# A helical minibinder against a Gcp-like domain

The starting design is a 64-residue minibinder that lays two helices across a largely helical face of its target, a Gcp-like domain-containing protein from Candidatus Pelagibacterales.

Target: MIKNFLIINFTGNDDVIGLRYKNKFFKKHFHNKHQNNNDKLVISILELFKKNNIIVDKNFAILVNMGPGSFSSIRASFSVAKGIKISIGANIYGYKKNQLSVFNLENIEKLINKKKLENKLIKPIYLS

Starting design: MSEAEVEAAVFLKFFRLAKDIDPELARRMAERRGELDDLFDADDEAERRLVERIKERLREELER

This is the structural model for those sequences.
């Protein structure tokens, strides 16, 4: 059962990340007007991991929104997920935008428990 | 920029920022750089070259 996770909901609109670790849940929203959101995504995740002294175990997951969304945002989120997997050994799971309505812990836990997550990053879905 | 070029640029930025923010995490990335071959499912020669360039940049960090 997945109890610890990083969720990357970064498709170009209403961008947000969440970290659940040792019964704490942290959430950070990104503003659409800010330039260099890809940099801010990377920095925010690295700082969260450092602050929480993340230790990899079999129950840690990286959840990634595969779209629909912008090309740049989705590719950035895939790349960051791969970097985290290499660094801490977590498993990557993909979900689609319509599988998560309101970004909160309850809905994310429902998403995890439905067993409909892809256990690999499959083809992204881009908006034109 | 192609999909592969965007991913490579973001990945290297992640690594560079990790060196500053969490050096131990960056060191683990460099040690496990060989796993990138499986993670980056390169479809052509240009993509394979990008993956090899990433691995070389990571290896250089271990030699510093």
């Amino acid at each position: 059962m997945i109890k610890n996770f990083l969720i990357i909901n970064f498709t170009g609109n209403d961008d947000v990340i969440g970290l659940r670790y040792k019964n704490k849940f942290f959430k950070k929203h990104f503003h659409n007007k800010h330039q260099n959101n890809n940099d801010k995504l990377v920095i925010s995740i690295l700082e969260l991991f450092k602050k929480n002294n993340i230790i990899v175990d079999k129950n840690f997951a990286i959840l990634v929104n595969m779209g629909p969304g912008s090309f740049s945002s989705i590719r950035a989120s895939f790349s960051v997920a791969k970097g985290i997997k290499i660094s801490i050994g977590a498993n990557i799971y993909g979900y689609k935008k319509n599988q998560l309505s309101v970004f909160n812990l309850e809905n994310i836990e429902k998403l995890i428990n439905k067993k409909k997550l892809e256990n690999k990053l499959i083809k992204p879905i881009y908006l034109s | 920029m192609s999909e592969a070029e965007v991913e490579a640029a973001v990945f290297l930025k992640f690594f560079r920022l990790a060196k500053d923010i969490d050096p131990e995490l960056a060191r683990r990335m460099a040690e496990r750089r060989g796993e990138l071959d499986d993670l980056f499912d390169a479809d052509d020669e240009a993509e394979r070259r990008l993956v090899e360039r990433i691995k070389e940049r990571l290896r250089e960090e271990l030699e510093r």

On binder helix 1, Phe14 sits among target Val42, Leu46, Val80, Gly83 and Ile84. The binder's Glu7 forms salt bridges with target Arg75 and Lys82, and its Lys13 pairs with target Asp39. Helix 2 gathers around target Ile86 and Ser87. All structures and binding outcomes here are computed, and none has been measured.

## Helix 2 and the hydrophobic centre

The first mutant combines aspartate 22 to histidine, arginine 28 to proline and leucine 36 to lysine, and predicted affinity decreases sharply. The binder cannot be placed reliably, so there are no new contacts to inspect. Proline probably disrupts helix 2, while lysine puts a charge where leucine lay against target Ile86.

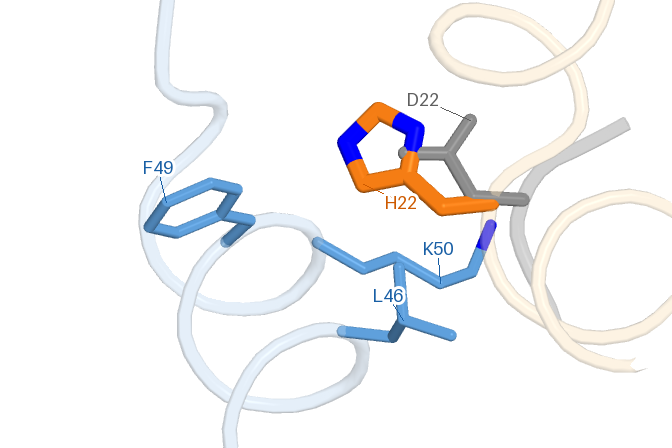
Aspartate 22 to histidine, with the old side chain gray, the new one orange, and target Leu46, Phe49 and Lys50 blue. These views use one predicted model apiece and draw its polar contacts as dashes; a bond that most other predictions lack is treated as absent in the text.

With methionine 1 to leucine, phenylalanine 14 to tryptophan and glutamate 35 to tryptophan, the modelled interface deteriorates. Positions 1 and 35 keep their contacts. Binder Trp14 adds target Ile45 and a hydrogen bond to Ser87, but binder Ile21 and Leu25 lose target Ile43 and Leu46 respectively. The larger ring may push its neighbours away.

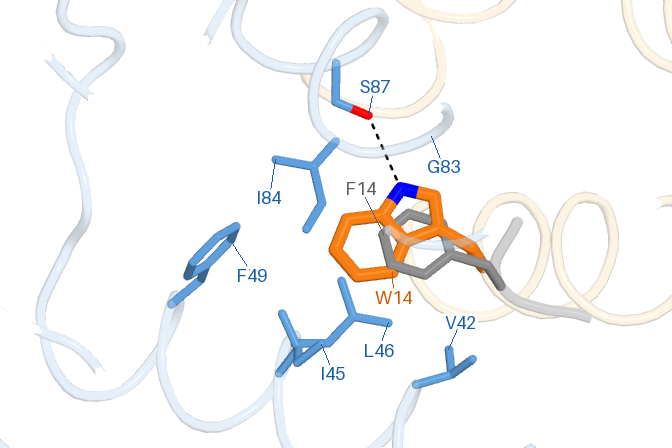
Phenylalanine 14 to tryptophan, with target Val42, Ile45, Leu46, Ile84 and Ser87.

## Along helix 1 and the adjoining loop

Next come valine 6 to phenylalanine and aspartate 22 to histidine, and predicted affinity increases. Valine touched target Phe71 and Arg75; the ring also covers Ser72 and Ala76. Histidine keeps target Lys50, adds Phe49 and hydrogen-bonds to the Ile54 backbone. Either substitution could be responsible, and both are carried forward in the best design so far.

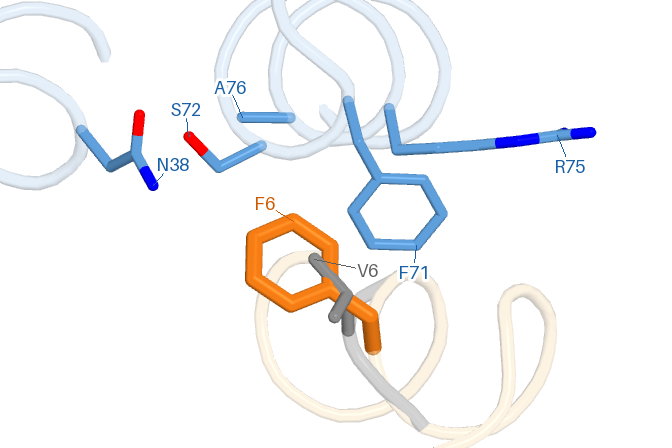
Valine 6 to phenylalanine, with target Phe71, Ser72, Arg75 and Ala76.

After lysine 13 to arginine, leucine 17 to proline and leucine 39 to valine, the modelled interface deteriorates badly. Position 13 loses its salt bridge to target Asp39, and proline gives up target Ile43, probably distorting helix 1 too. Valine still reaches target Lys82, Lys85 and Ile86, so it seems the least likely cause.

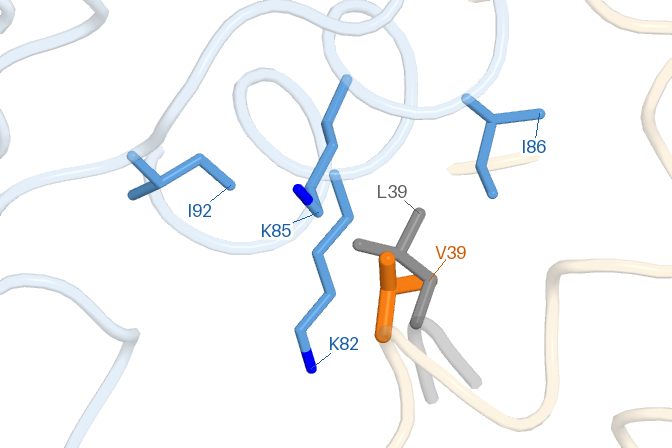
Leucine 39 to valine, with target Lys82, Lys85 and Ile86.

Changing phenylalanine 6 to aspartate, histidine 22 to aspartate and methionine 29 to leucine decreases predicted affinity. Neither aspartate holds a lasting contact, and binder Glu3 loses its salt bridge to target Arg75. Leucine keeps target Ile86 and trades Ser87 for Gly83. The short carboxylates apparently cannot replace the rings' packing.

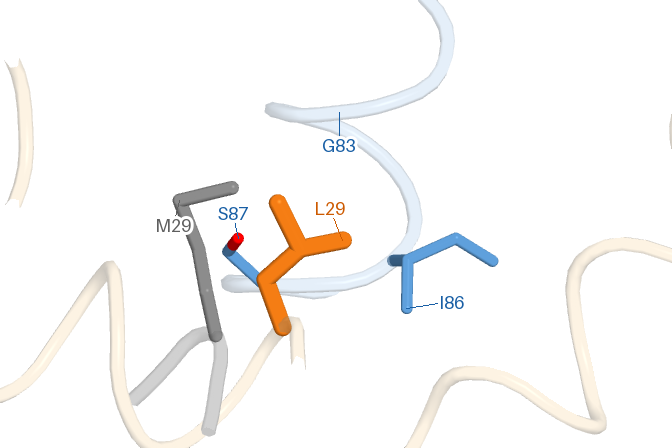
Methionine 29 to leucine, with target Gly83, Ile86 and Ser87.

Phenylalanine 6 to arginine, aspartate 20 to glutamate and histidine 22 to aspartate bring a large decrease in predicted affinity. The arginine only grazes target Phe71 and Arg75, perhaps repelled by the latter. Binder Asp22 retains just a glancing contact with target Lys50, and position 20 stays off the interface.

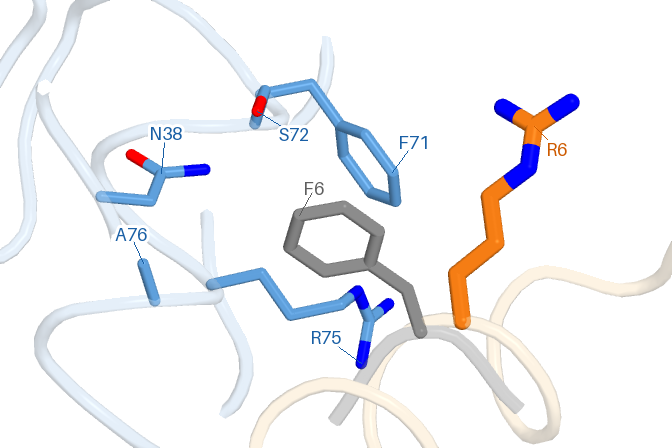
Phenylalanine 6 to arginine, with target Phe71, Ser72, Arg75 and Ala76.

## The target helix from Arg75 to Ser87

The modelled interface deteriorates with glutamate 7 to glutamine and arginine 32 to lysine. Glutamine hydrogen-bonds to target Arg75 but, being neutral, forfeits the salt bridges to Arg75 and Lys82. Lysine loses arginine's hydrogen bond to the target Ile86 backbone. Both substitutions look conservative, yet each removes a specific polar interaction.

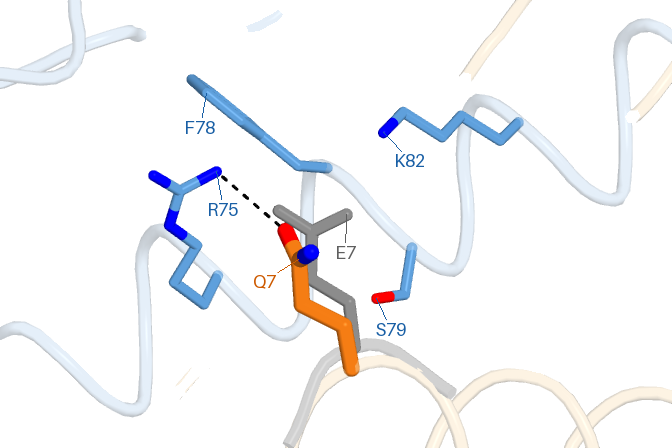
Glutamate 7 to glutamine, with target Arg75, Ser79 and Lys82.

For phenylalanine 11 to isoleucine, arginine 28 to valine and arginine 32 to methionine, predicted affinity decreases steeply. Isoleucine keeps target Gly83 but loses Lys82 and the backbone hydrogen bond with Ser79. Valine meets target Ile55 instead of Val56 and Ser87, and methionine's side chain cannot donate a hydrogen bond to target Ile86.

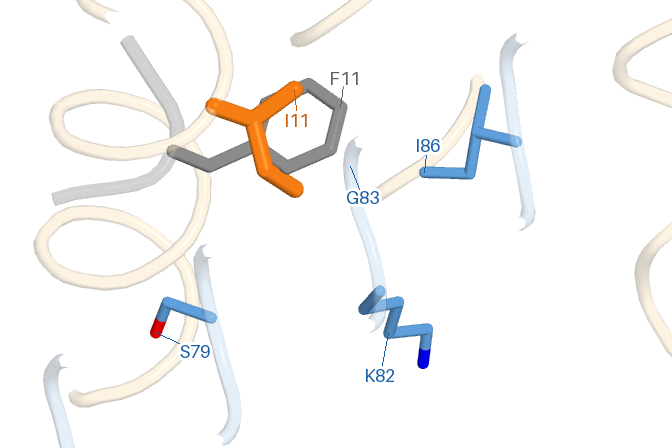
Phenylalanine 11 to isoleucine, with target Ser79, Lys82 and Gly83.

Another mutant carries phenylalanine 6 to histidine, isoleucine 21 to valine and arginine 32 to methionine; its modelled interface deteriorates markedly. Histidine no longer covers target Ser72 and Ala76, and valine falls short of target Ile43. Methionine rests on target Ile86 without the hydrogen bond. These modest losses plausibly add up.

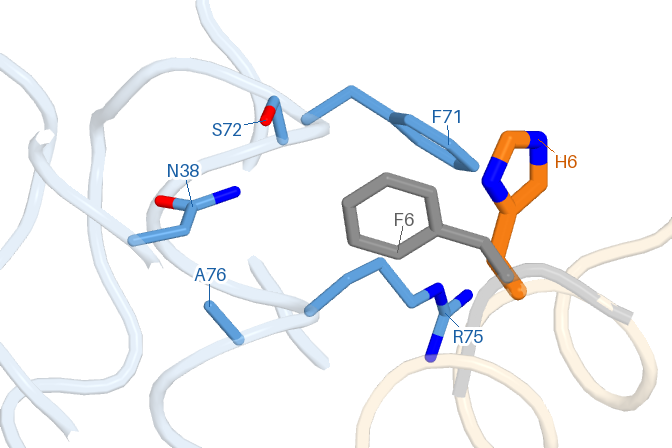
Phenylalanine 6 to histidine, with target Phe71, Ser72, Arg75 and Ala76.

Pairing glutamate 7 to tryptophan with isoleucine 21 to asparagine greatly decreases predicted affinity. Tryptophan lies against target Arg75, Ser79 and Lys82 but offers no countercharge. Polar asparagine abandons isoleucine's contacts with target Ile43, Leu46 and Glu47, merely brushing Lys50. Charge pairing and nonpolar packing are thus lost together.

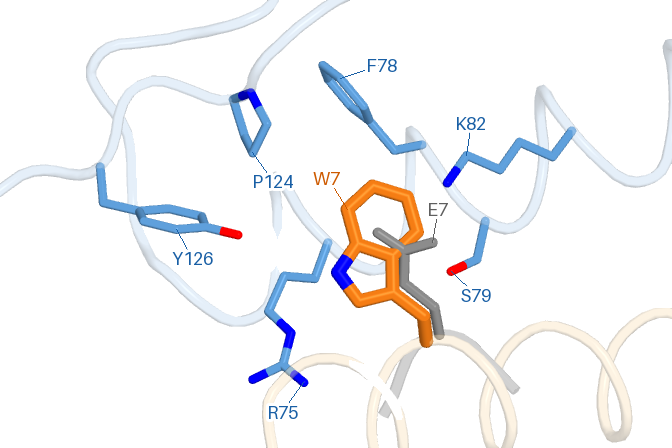
Glutamate 7 to tryptophan, with target Arg75, Ser79, Lys82 and Tyr126.

With phenylalanine 6 to tyrosine, glutamate 7 to alanine and phenylalanine 40 to histidine, the modelled interface deteriorates severely. Tyrosine hydrogen-bonds to target Asn38 and leaves Phe71, Ser72 and Ala76, as though its hydroxyl redirects the ring. Alanine removes glutamate's salt bridges, and histidine loses position 40's contact with target Lys82.

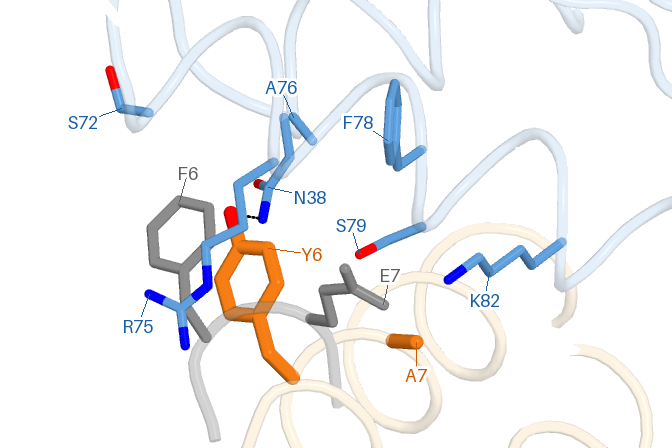
Phenylalanine 6 to tyrosine and glutamate 7 to alanine, with target Asn38, Arg75, Ser79 and Lys82.

## The target helix from Asp39 to Lys50

Predicted affinity decreases with phenylalanine 6 to methionine, histidine 22 to asparagine and leucine 25 to isoleucine. Methionine misses target Ser72 and Ala76, suggesting that shape matters here as well as hydrophobicity. Asparagine keeps target Lys50 but loses Phe49 and the bond to Ile54. Isoleucine's added contact with target Leu46 evidently does not compensate.

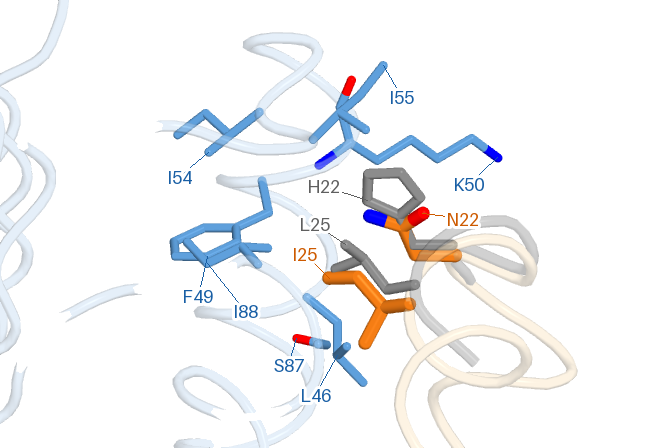
Leucine 25 to isoleucine and histidine 22 to asparagine, with target Leu46, Phe49, Lys50 and Ile54.

With serine 2 to threonine, alanine 4 to leucine and leucine 17 to arginine, the modelled interface improves. Arginine preserves leucine's packing against target Val42 and Ile43, as its long aliphatic stem allows, and adds a salt bridge to Asp39. That is the likeliest explanation, since positions 2 and 4 make no stable contact, though it is not tested alone. All three substitutions join the best design so far.

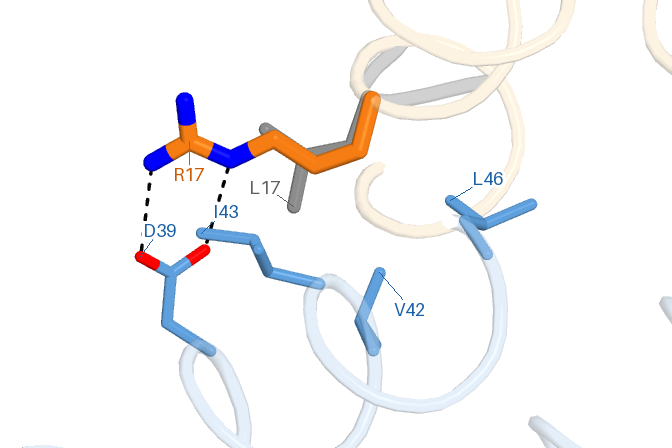
Leucine 17 to arginine, with target Asp39, Val42 and Ile43.

Glutamate 3 to arginine, phenylalanine 14 to histidine and isoleucine 21 to alanine together decrease predicted affinity. Position 3 exchanges its salt bridge to target Arg75 for like charge near Arg75 and Lys82. Histidine keeps phenylalanine's neighbours but brings polarity into a nonpolar pocket, while alanine loses the packing against target Ile43, Leu46 and Glu47.

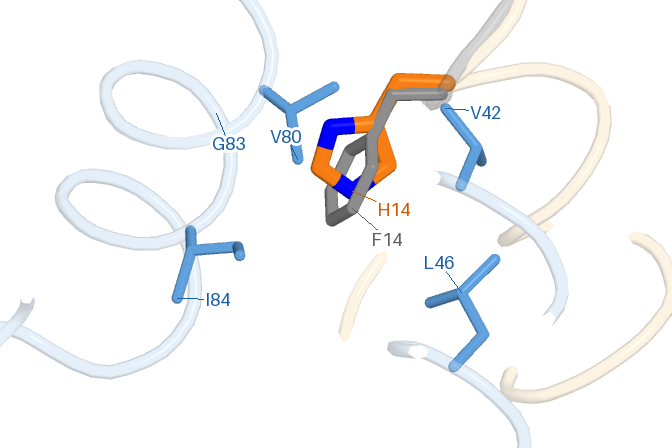
Phenylalanine 14 to histidine, with target Val42, Leu46, Val80, Gly83 and Ile84.

## The rim and the binder's outer surface

Following glutamate 3 to tyrosine and leucine 25 to glycine, the modelled interface deteriorates. Tyrosine still lies against target Phe71 and Arg75, but without the salt bridge or the hydrogen bond to target Tyr126. Glycine gives up target Phe49 and Ile55 and may loosen helix 2; nearby, binder His22 loses its bond to target Ile54.

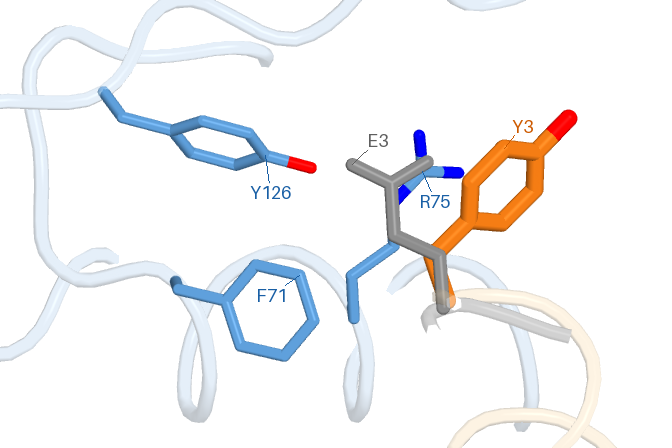
Glutamate 3 to tyrosine, with target Phe71, Arg75 and Tyr126.

Arginine 16 to glutamate, glutamate 47 to serine and glutamate 61 to leucine leave predicted affinity essentially unchanged. None of these binder positions, the first on helix 1 and the others on helix 3, engages the target consistently before or after.

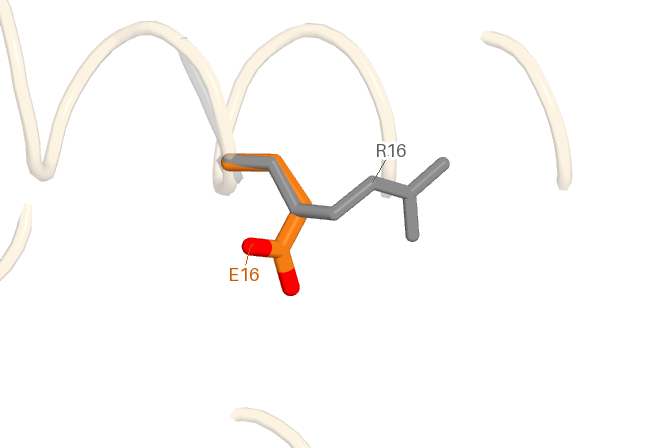
Arginine 16 to glutamate, with no target residue near enough to draw.

With leucine 25 to isoleucine and glutamate 35 to glutamine, the modelled interface holds about level. Isoleucine trades target Ile55 for Leu46, and glutamine only skims target Ile86. Binder Arg28 and Arg32 gain salt bridges to target Asp57, while some packing against target Val56 and Ser87 goes. The gains and losses appear to cancel, and neither substitution is kept.

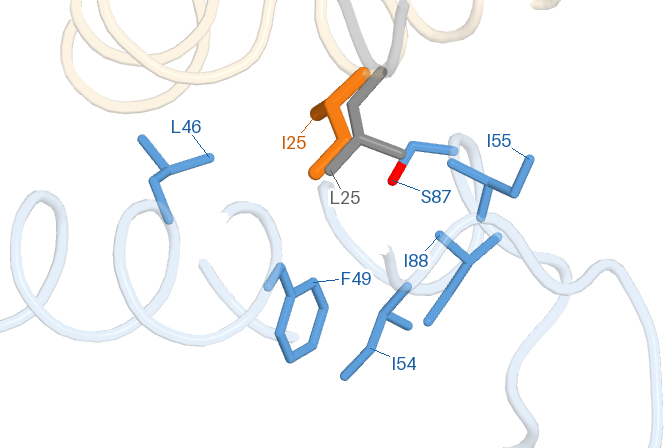
Leucine 25 to isoleucine, with target Leu46, Phe49, Ile55 and Ser87.

## The whole interface

The best design overall carries serine 2 to threonine, alanine 4 to leucine, valine 6 to phenylalanine, leucine 17 to arginine and aspartate 22 to histidine. Its interface is modelled with confidence, and its predicted affinity is far above the starting design's.

Final design: MTELEFEAAVFLKFFRRAKDIHPELARRMAERRGELDDLFDADDEAERRLVERIKERLREELER

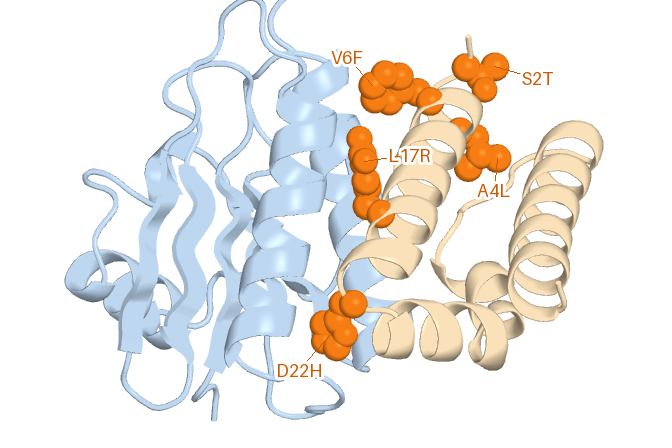
The final complex, with the target pale blue, the binder pale orange and side chains that differ from the start as orange spheres.

Because the substitutions came in groups, individual preferences remain inferences. The predictions favor a nonpolar centre on the binder: Phe11 against target Lys82 and Gly83, Phe14 between the target helices, Ile21 over target Ile43 and Leu46, and leucine or isoleucine at position 25. They also favor a ring at each end, with binder Phe6 reaching target Ser72 and Ala76, and binder His22 meeting target Phe49 and the Ile54 backbone.

Around that centre they favor matched polar groups: binder Glu3 and Glu7 facing the target's Arg75 and Lys82 patch, binder Lys13 and Arg17 facing target Asp39, and binder Arg32 bonding to the target Ile86 backbone. They argue against proline or glycine within the contacting helices, positive charge near target Arg75, loss of the carboxylate at position 7, and smaller or more polar side chains in the hydrophobic centre.